# Designing a nanobody against holo-[acyl-carrier-protein] synthase

The target is a Bacteroidota holo-[acyl-carrier-protein] synthase, the enzyme that attaches phosphopantetheine to acyl carrier protein. Its site centers on a helix carrying acidic Asp33, Glu34 and Asp40 alongside hydrophobic Met36, Met37 and Leu38. Nearby are Lys79 and Ser80 on a strand and Glu81 in a loop.

Target sequence: MIIGIGCDIVDHKISESLEWDSKPHTINRILSDEEMMLYDSHKTLNFIAGRFAAKEAILKCLGTGMQDGISLRQIQILKSEDGNPIVQLMGQAKQISDNMGVDAWHLSISHCASYSIAFAIAEKK

Starting nanobody: EVQLVESGGGLVQTGDSLRLSCAASGSFPSIPNKAWFRQAPGKQRELVARVSSKGNTYYADFAKVRFTISRDTAKQTVYLQMSSLRPEDTAVYYCAVAFFMRVYWGQGTQVTVSS

In silico complex, binder last:
Amino acid sequence: MIIGIGCDIVDHKISESLEWDSKPHTINRILSDEEMMLYDSHKTLNFIAGRFAAKEAILKCLGTGMQDGISLRQIQILKSEDGNPIVQLMGQAKQISDNMGVDAWHLSISHCASYSIAFAIAEKK
Amino acid sequence: EVQLVESGGGLVQTGDSLRLSCAASGSFPSIPNKAWFRQAPGKQRELVARVSSKGNTYYADFAKVRFTISRDTAKQTVYLQMSSLRPEDTAVYYCAVAFFMRVYWGQGTQVTVSS
Repeated sequence: MIIGIGCDIVDHKISESLEWDSKPHTINRILSDEEMMLYDSHKTLNFIAGRFAAKEAILKCLGTGMQDGISLRQIQILKSEDGNPIVQLMGQAKQISDNMGVDAWHLSISHCASYSIAFAIAEKK
Repeated sequence: EVQLVESGGGLVQTGDSLRLSCAASGSFPSIPNKAWFRQAPGKQRELVARVSSKGNTYYADFAKVRFTISRDTAKQTVYLQMSSLRPEDTAVYYCAVAFFMRVYWGQGTQVTVSS
């Protein structure tokens, strides 16, 4: 049973104006420590913009925005052996997801030169 | 397939030092990013320190003065030197290795610091 759907798009010009490339503190607000390990060897705008879009899409699935006790670092996007994105939630984000009965996350991220888009589905099996 | 084995944990006294080791089985085509994380009972897993493929290090605030991450690339081993240990450092310590798009985790080693 689908219990949430979320979509978000990030304009690469807007992410450049947020100075993601020049301000490590800003990147640390978006990426978890585990994601930072991946980013350190592949520092691209697509990596940041895609994950930002994905995390916003996941928040929409949960029916919530950023609140006290929820940060984008609590929504972790990793890769499977097949290269498919894997969603791992931590802290308050995980608690909200568990309370809604979410058993599975589905996520797709795509890029073009100017944009990154993400699509998320929260499923209760 | 990569497996990580932590060692060097144990029970120590406040003020003691301890050196953790993590050896990787298997091989990497290039030097991976490496890190130590810890998880105290009832808490979320948190970064302690990481070292990039180029050798750049990053430390959590609580670790900056007392802990040192290092590596031996030839042995595919990462170390965490912990000094001036405190009871709040009690946790399971995990090594992590990031390579391409994946993070590999060890099983963890328990560190217990008594007063």

Numbering runs sequentially along each chain, and all replacements are in the binder. Every structure and binding change here is a computational prediction, not an observation.

## N33T, K34M, A98Y and R102L

Predicted binding under N33T, K34M, A98Y and R102L is severely impaired. In the starting design, CDR1 Asn33 hydrogen-bonds to the target's Met37 backbone, and Lys34 grazes that residue. In CDR3, Ala98 rests on target Met37 and Arg102 forms a salt bridge with target Glu81. The variant has no reliable pose, and no single replacement can be blamed.

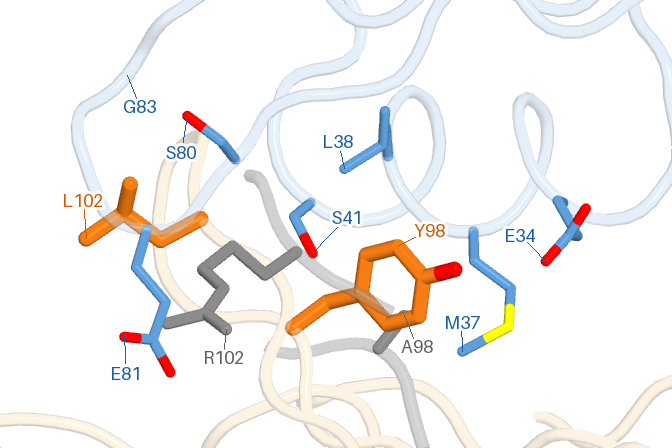
A98Y and R102L near target Met37, Leu38 and Glu81, with old side chains gray, new ones orange and target residues blue. In every panel, a dashed line is a polar contact in that particular model; a bond that most other predictions lack is treated as absent in the text.

## A96L

With A96L, predicted binding deteriorates sharply. CDR3 Ala96 lies against target Met37, and with leucine the complex cannot be placed confidently. There is probably too little room for the larger side chain.

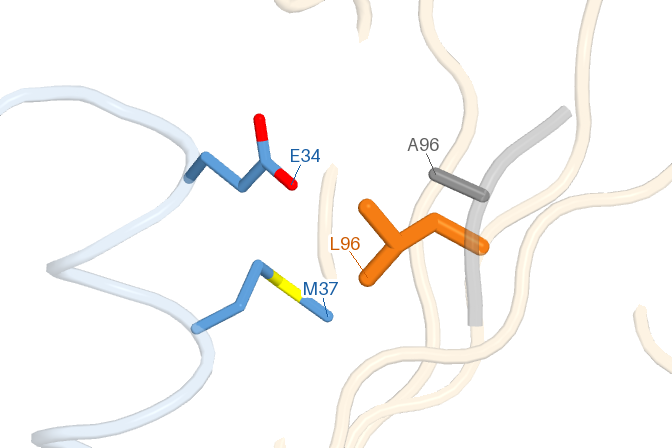
A96L beside target Glu34 and Met37.

## N33T

N33T renders the binder more potent in the prediction. CDR1 Thr33 gives up asparagine's backbone hydrogen bond but packs against target Met37 and Asp40, while binder Met101 shifts from target Lys79 to His42. Threonine's methyl and hydroxyl groups may suit this boundary between hydrophobic and charged surface. This becomes the best design so far.

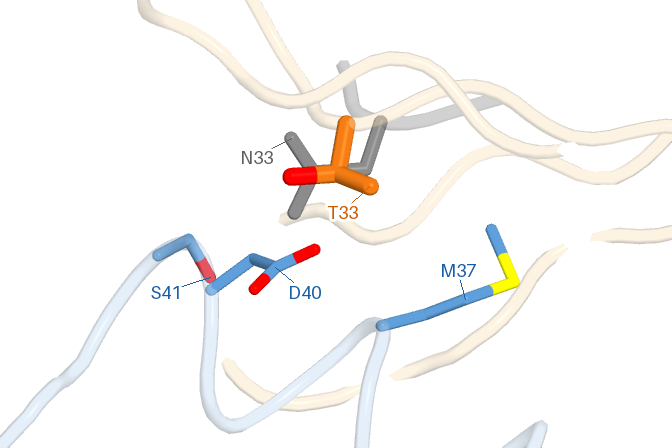
N33T beside target Met37, Asp40 and Ser41.

## A98H

The A98H variant is predicted to bind far less strongly. Alanine's methyl group in CDR3 sits on target Met37, whereas histidine yields no dependable pose. A bulky ring likely crowds the helix, as tyrosine may have done earlier.

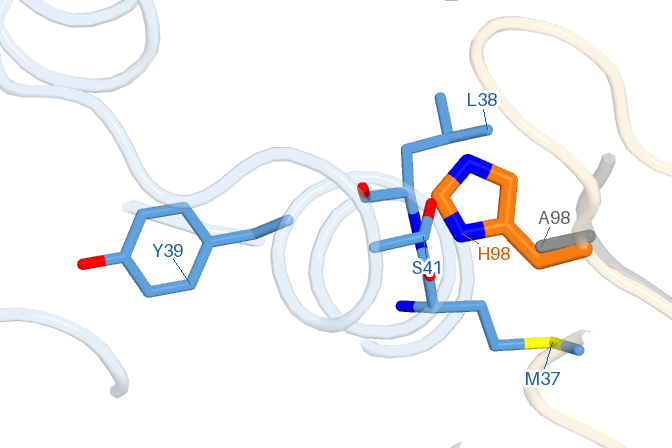
A98H, laid onto the earlier design's pose, near target Met37, Leu38 and Ser41.

## V97M and V103S

Incorporating V97M and V103S is expected to reduce affinity greatly. In CDR3, Val97 only brushes target Met37, while Val103 leans on target Leu38. No credible pose remains. Small, polar serine plausibly covers leucine poorly, but the methionine could also be responsible.

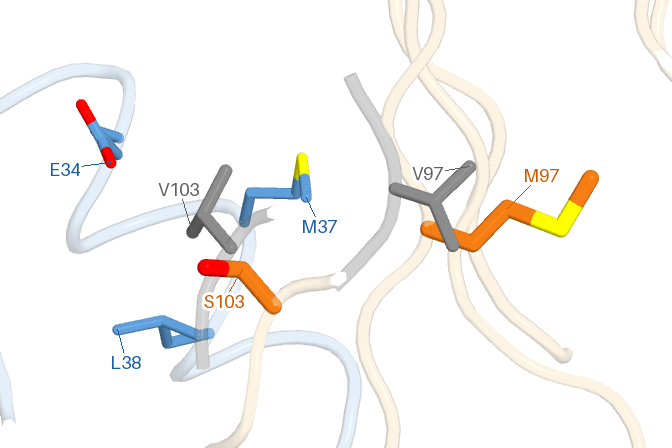
V103S and V97M near target Glu34, Met37 and Leu38.

## R50Y and V103I

Modelled binding under R50Y and V103I is impaired. CDR2 Tyr50 packs on target Met36 as arginine did, and CDR3 Ile103 keeps target Leu38 while reaching Glu34. Packing does not explain the loss; removing a positive charge beside an acidic helix might.

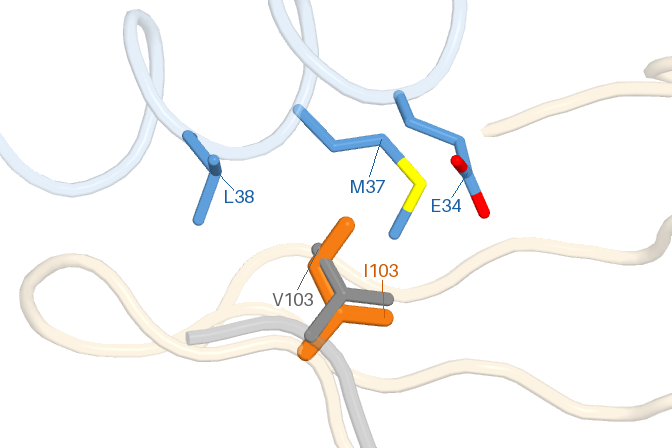
V103I near target Glu34, Met37 and Leu38.

## V103I

With V103I alone, predicted binding persists essentially unchanged from the best design so far. Isoleucine again adds target Glu34 to valine's Leu38 contact, while binder Arg102 loses its packing on target Glu81. This result points to R50Y as the cause of the previous loss. Val103 stays.

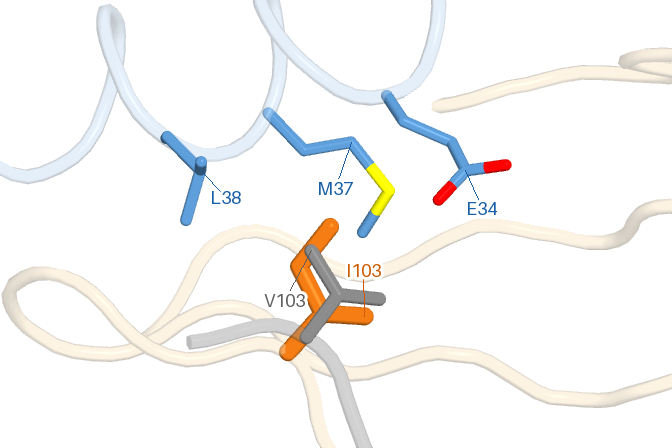
V103I on its own, beside target Glu34, Met37 and Leu38.

## F99Y

F99Y leaves the binder neither more nor less potent in the model. Neither ring at this CDR3 position touches the target consistently, so the added hydroxyl presumably finds no partner there. Phe99 stays.

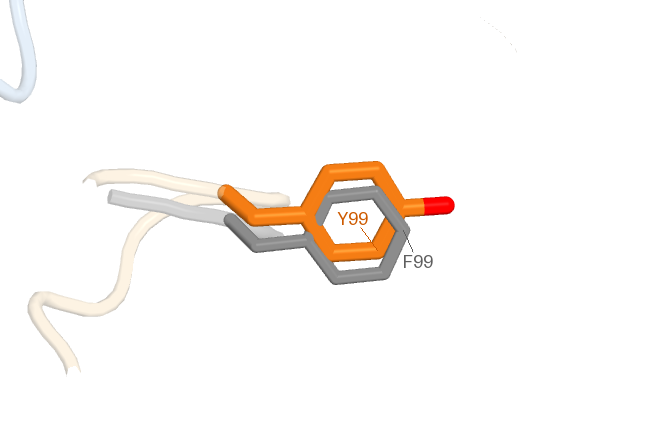
F99Y, with no target residue close enough to be drawn.

## T33I, S52A, A96L and R102L

The variant with T33I, S52A, A96L and R102L is expected to bind much less strongly. It alters Thr33 against target Met37 and Asp40, CDR2 Ser52 at the edge of Asp40, Ala96 against Met37, and Arg102, the partner of Glu81. The pose becomes unreliable. A96L did that alone, so we learn little about the others.

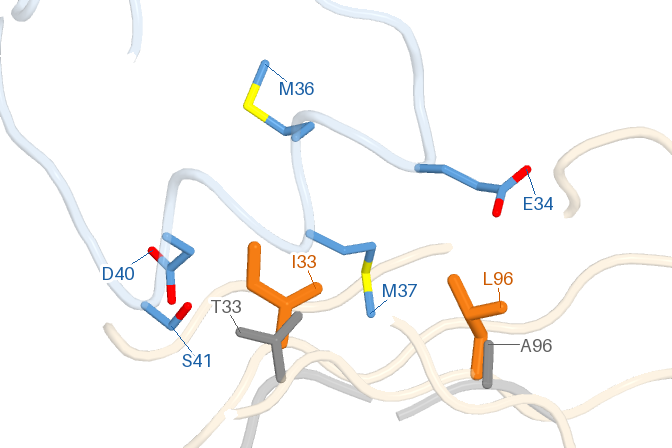
T33I and A96L near target Met36, Met37 and Asp40.

## A96G and R102E

Incorporating A96G and R102E is predicted to reduce affinity. Without alanine's methyl group, Gly96 scarcely reaches target Met37. Glu102 loses the salt bridge to target Glu81, which now shares its charge, and only skims Leu38. Either change could account for the decline.

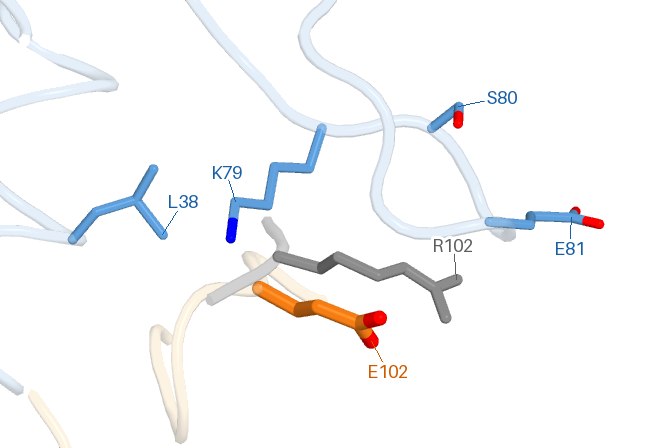
R102E near target Leu38, Lys79, Ser80 and Glu81.

## F100E and M101G

Computed binding under F100E and M101G is improved. CDR3 position 100 has no lasting target contact with either side chain. Met101 packed against target His42 and Phe47, whereas Gly101 merely grazes Leu38 and Lys79. The contacts do not explain the gain, though glycine may let the loop settle more easily. Both replacements enter the best design so far.

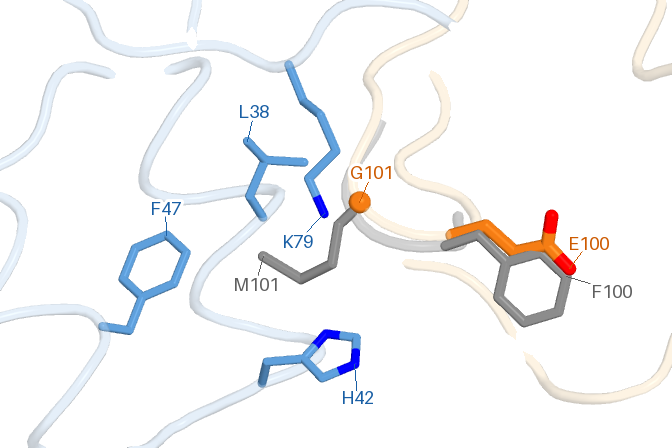
M101G and F100E near target Leu38, His42, Phe47 and Lys79.

## P32G, K34M, S52T and S53I

With P32G, K34M, S52T and S53I, predicted binding improves. In CDR1, position 32 stays clear of the target and Met34 brushes target Met37 as lysine did. In CDR2, Thr52 keeps serine's packing on target Asp40, while Ile53 loses a faint contact with it.

Binder Thr33 gains a hydrogen bond to target Asp40, and binder Ala98 loses contact with target Leu38. The new bond may help, but no single replacement can take the credit. All four carry forward.

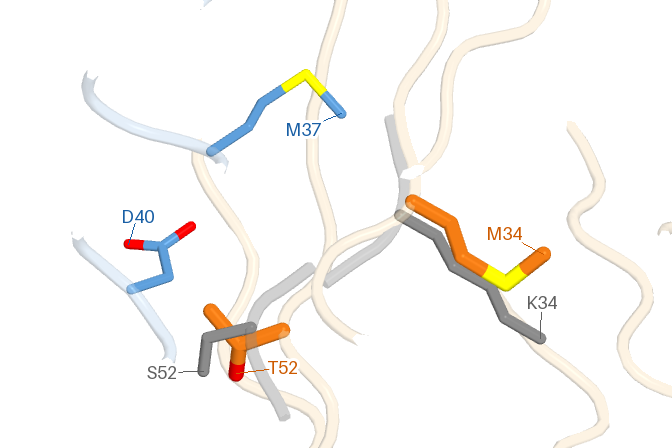
S52T and K34M near target Met37 and Asp40.

## T52Y, V97Y, G101H and V103Y

Together, T52Y, V97Y, G101H and V103Y render the binder less potent in the prediction. Tyr52 still meets target Asp40, and Tyr103 adds Glu34 to valine's contacts with Met37 and Leu38. Tyr97 and His101 remain marginal.

Elsewhere, binder Phe37 and Ala96 lose target Met37, and binder Arg50 trades a salt bridge with target Asp40 for one with Asp33. The added rings may push the helix out of its seat.

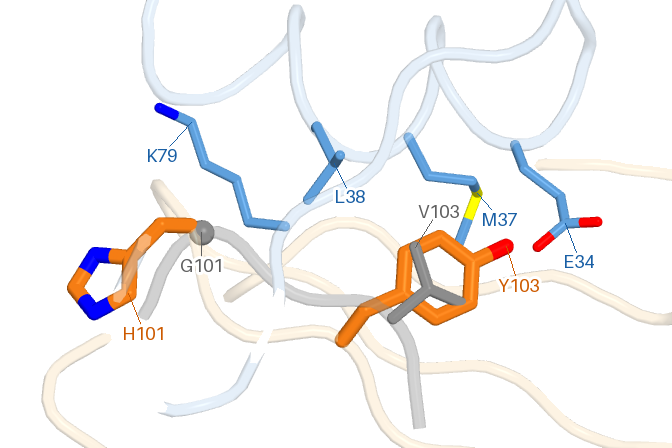
V103Y and G101H near target Glu34, Met37, Leu38 and Lys79.

## R50T and G101Q

The variant with R50T and G101Q is predicted to bind less strongly. Thr50 loses arginine's packing on target Met36 and its salt bridge with Asp40. Gln101 gains a hydrogen bond to target Lys79, but binder Thr33 slips from target Asp40 to Ser41, and binder Glu1 approaches the like-charged target Glu81. Losing arginine is the likelier cause, as with R50Y, though it is not isolated here.

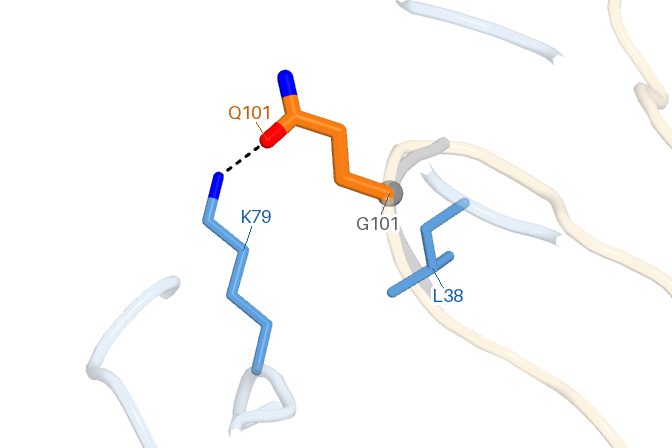
G101Q near target Leu38 and Lys79.

## G101D

Incorporating G101D is not expected to alter affinity appreciably. Where glycine hardly touched the target, aspartate hydrogen-bonds to its His42 and forms a salt bridge with its Lys79. The cost of shedding water or restricting the loop may offset these bonds. Gly101 stays.

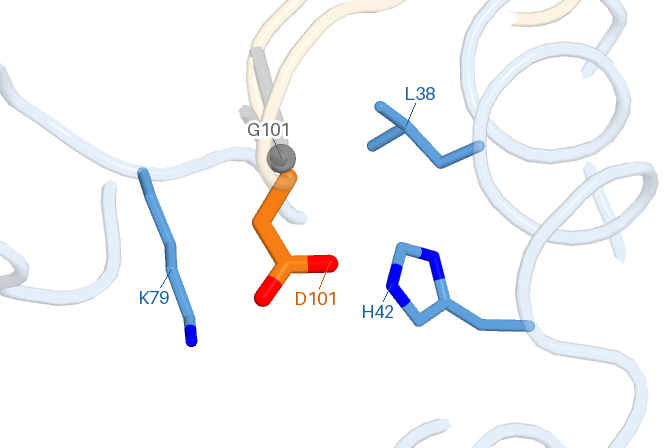
G101D near target Leu38, His42 and Lys79.

## A98V

Predicted binding under A98V is preserved. Valine keeps alanine's contact with target Met37 and extends to Leu38. This position seems to accept a modest aliphatic side chain, though apparently not a ring. Ala98 stays.

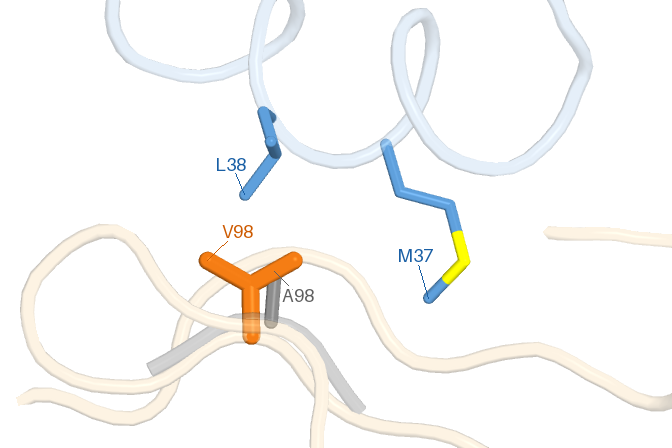
A98V beside target Met37 and Leu38.

## What this target wants

The best design overall carries P32G, N33T, K34M, S52T, S53I, F100E and M101G. Its modelled interface is confident, and it is predicted to bind far better than the starting nanobody.

Final sequence: EVQLVESGGGLVQTGDSLRLSCAASGSFPSIGTMAWFRQAPGKQRELVARVTIKGNTYYADFAKVRFTISRDTAKQTVYLQMSSLRPEDTAVYYCAVAFEGRVYWGQGTQVTVSS

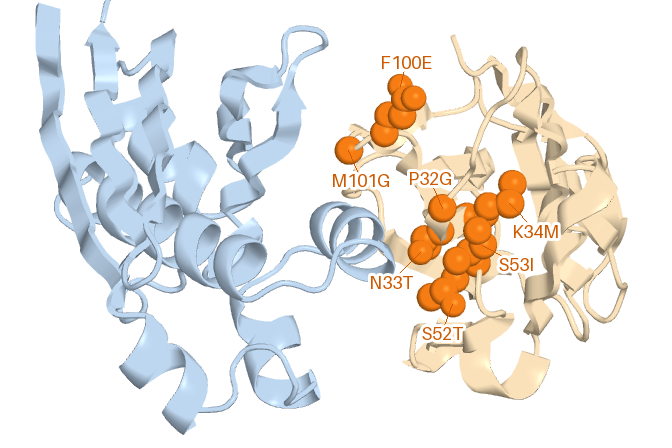
The final complex, with the target pale blue, the binder pale orange and side chains that differ from the start as orange spheres.

The predictions favor a close fit around target Met37, supplied by binder Thr33, Ala35, Phe37, Ala96, Ala98 and Val103. They favor alanine at binder position 96, alanine or valine at 98, and valine or isoleucine at 103, which also covers target Leu38.

Around this core, the best design meets the target's acids with polar and positive groups. Binder Thr33, Thr52 and Arg50 engage target Asp40, binder Arg102 pairs with target Glu81, and framework Arg45 pairs with target Glu34. Framework Leu47 and Trp105 add packing against target Asp33 and Glu34, respectively.

The predictions disfavor leucine at 96, rings at 98 and loss of Arg50. Replacing Arg102 or putting serine at 103 also looks risky, although both were tested only in combination. Extra contacts from positions 98, 101 and 103 bring no predicted gain by themselves, so keeping the helix well seated appears to matter more.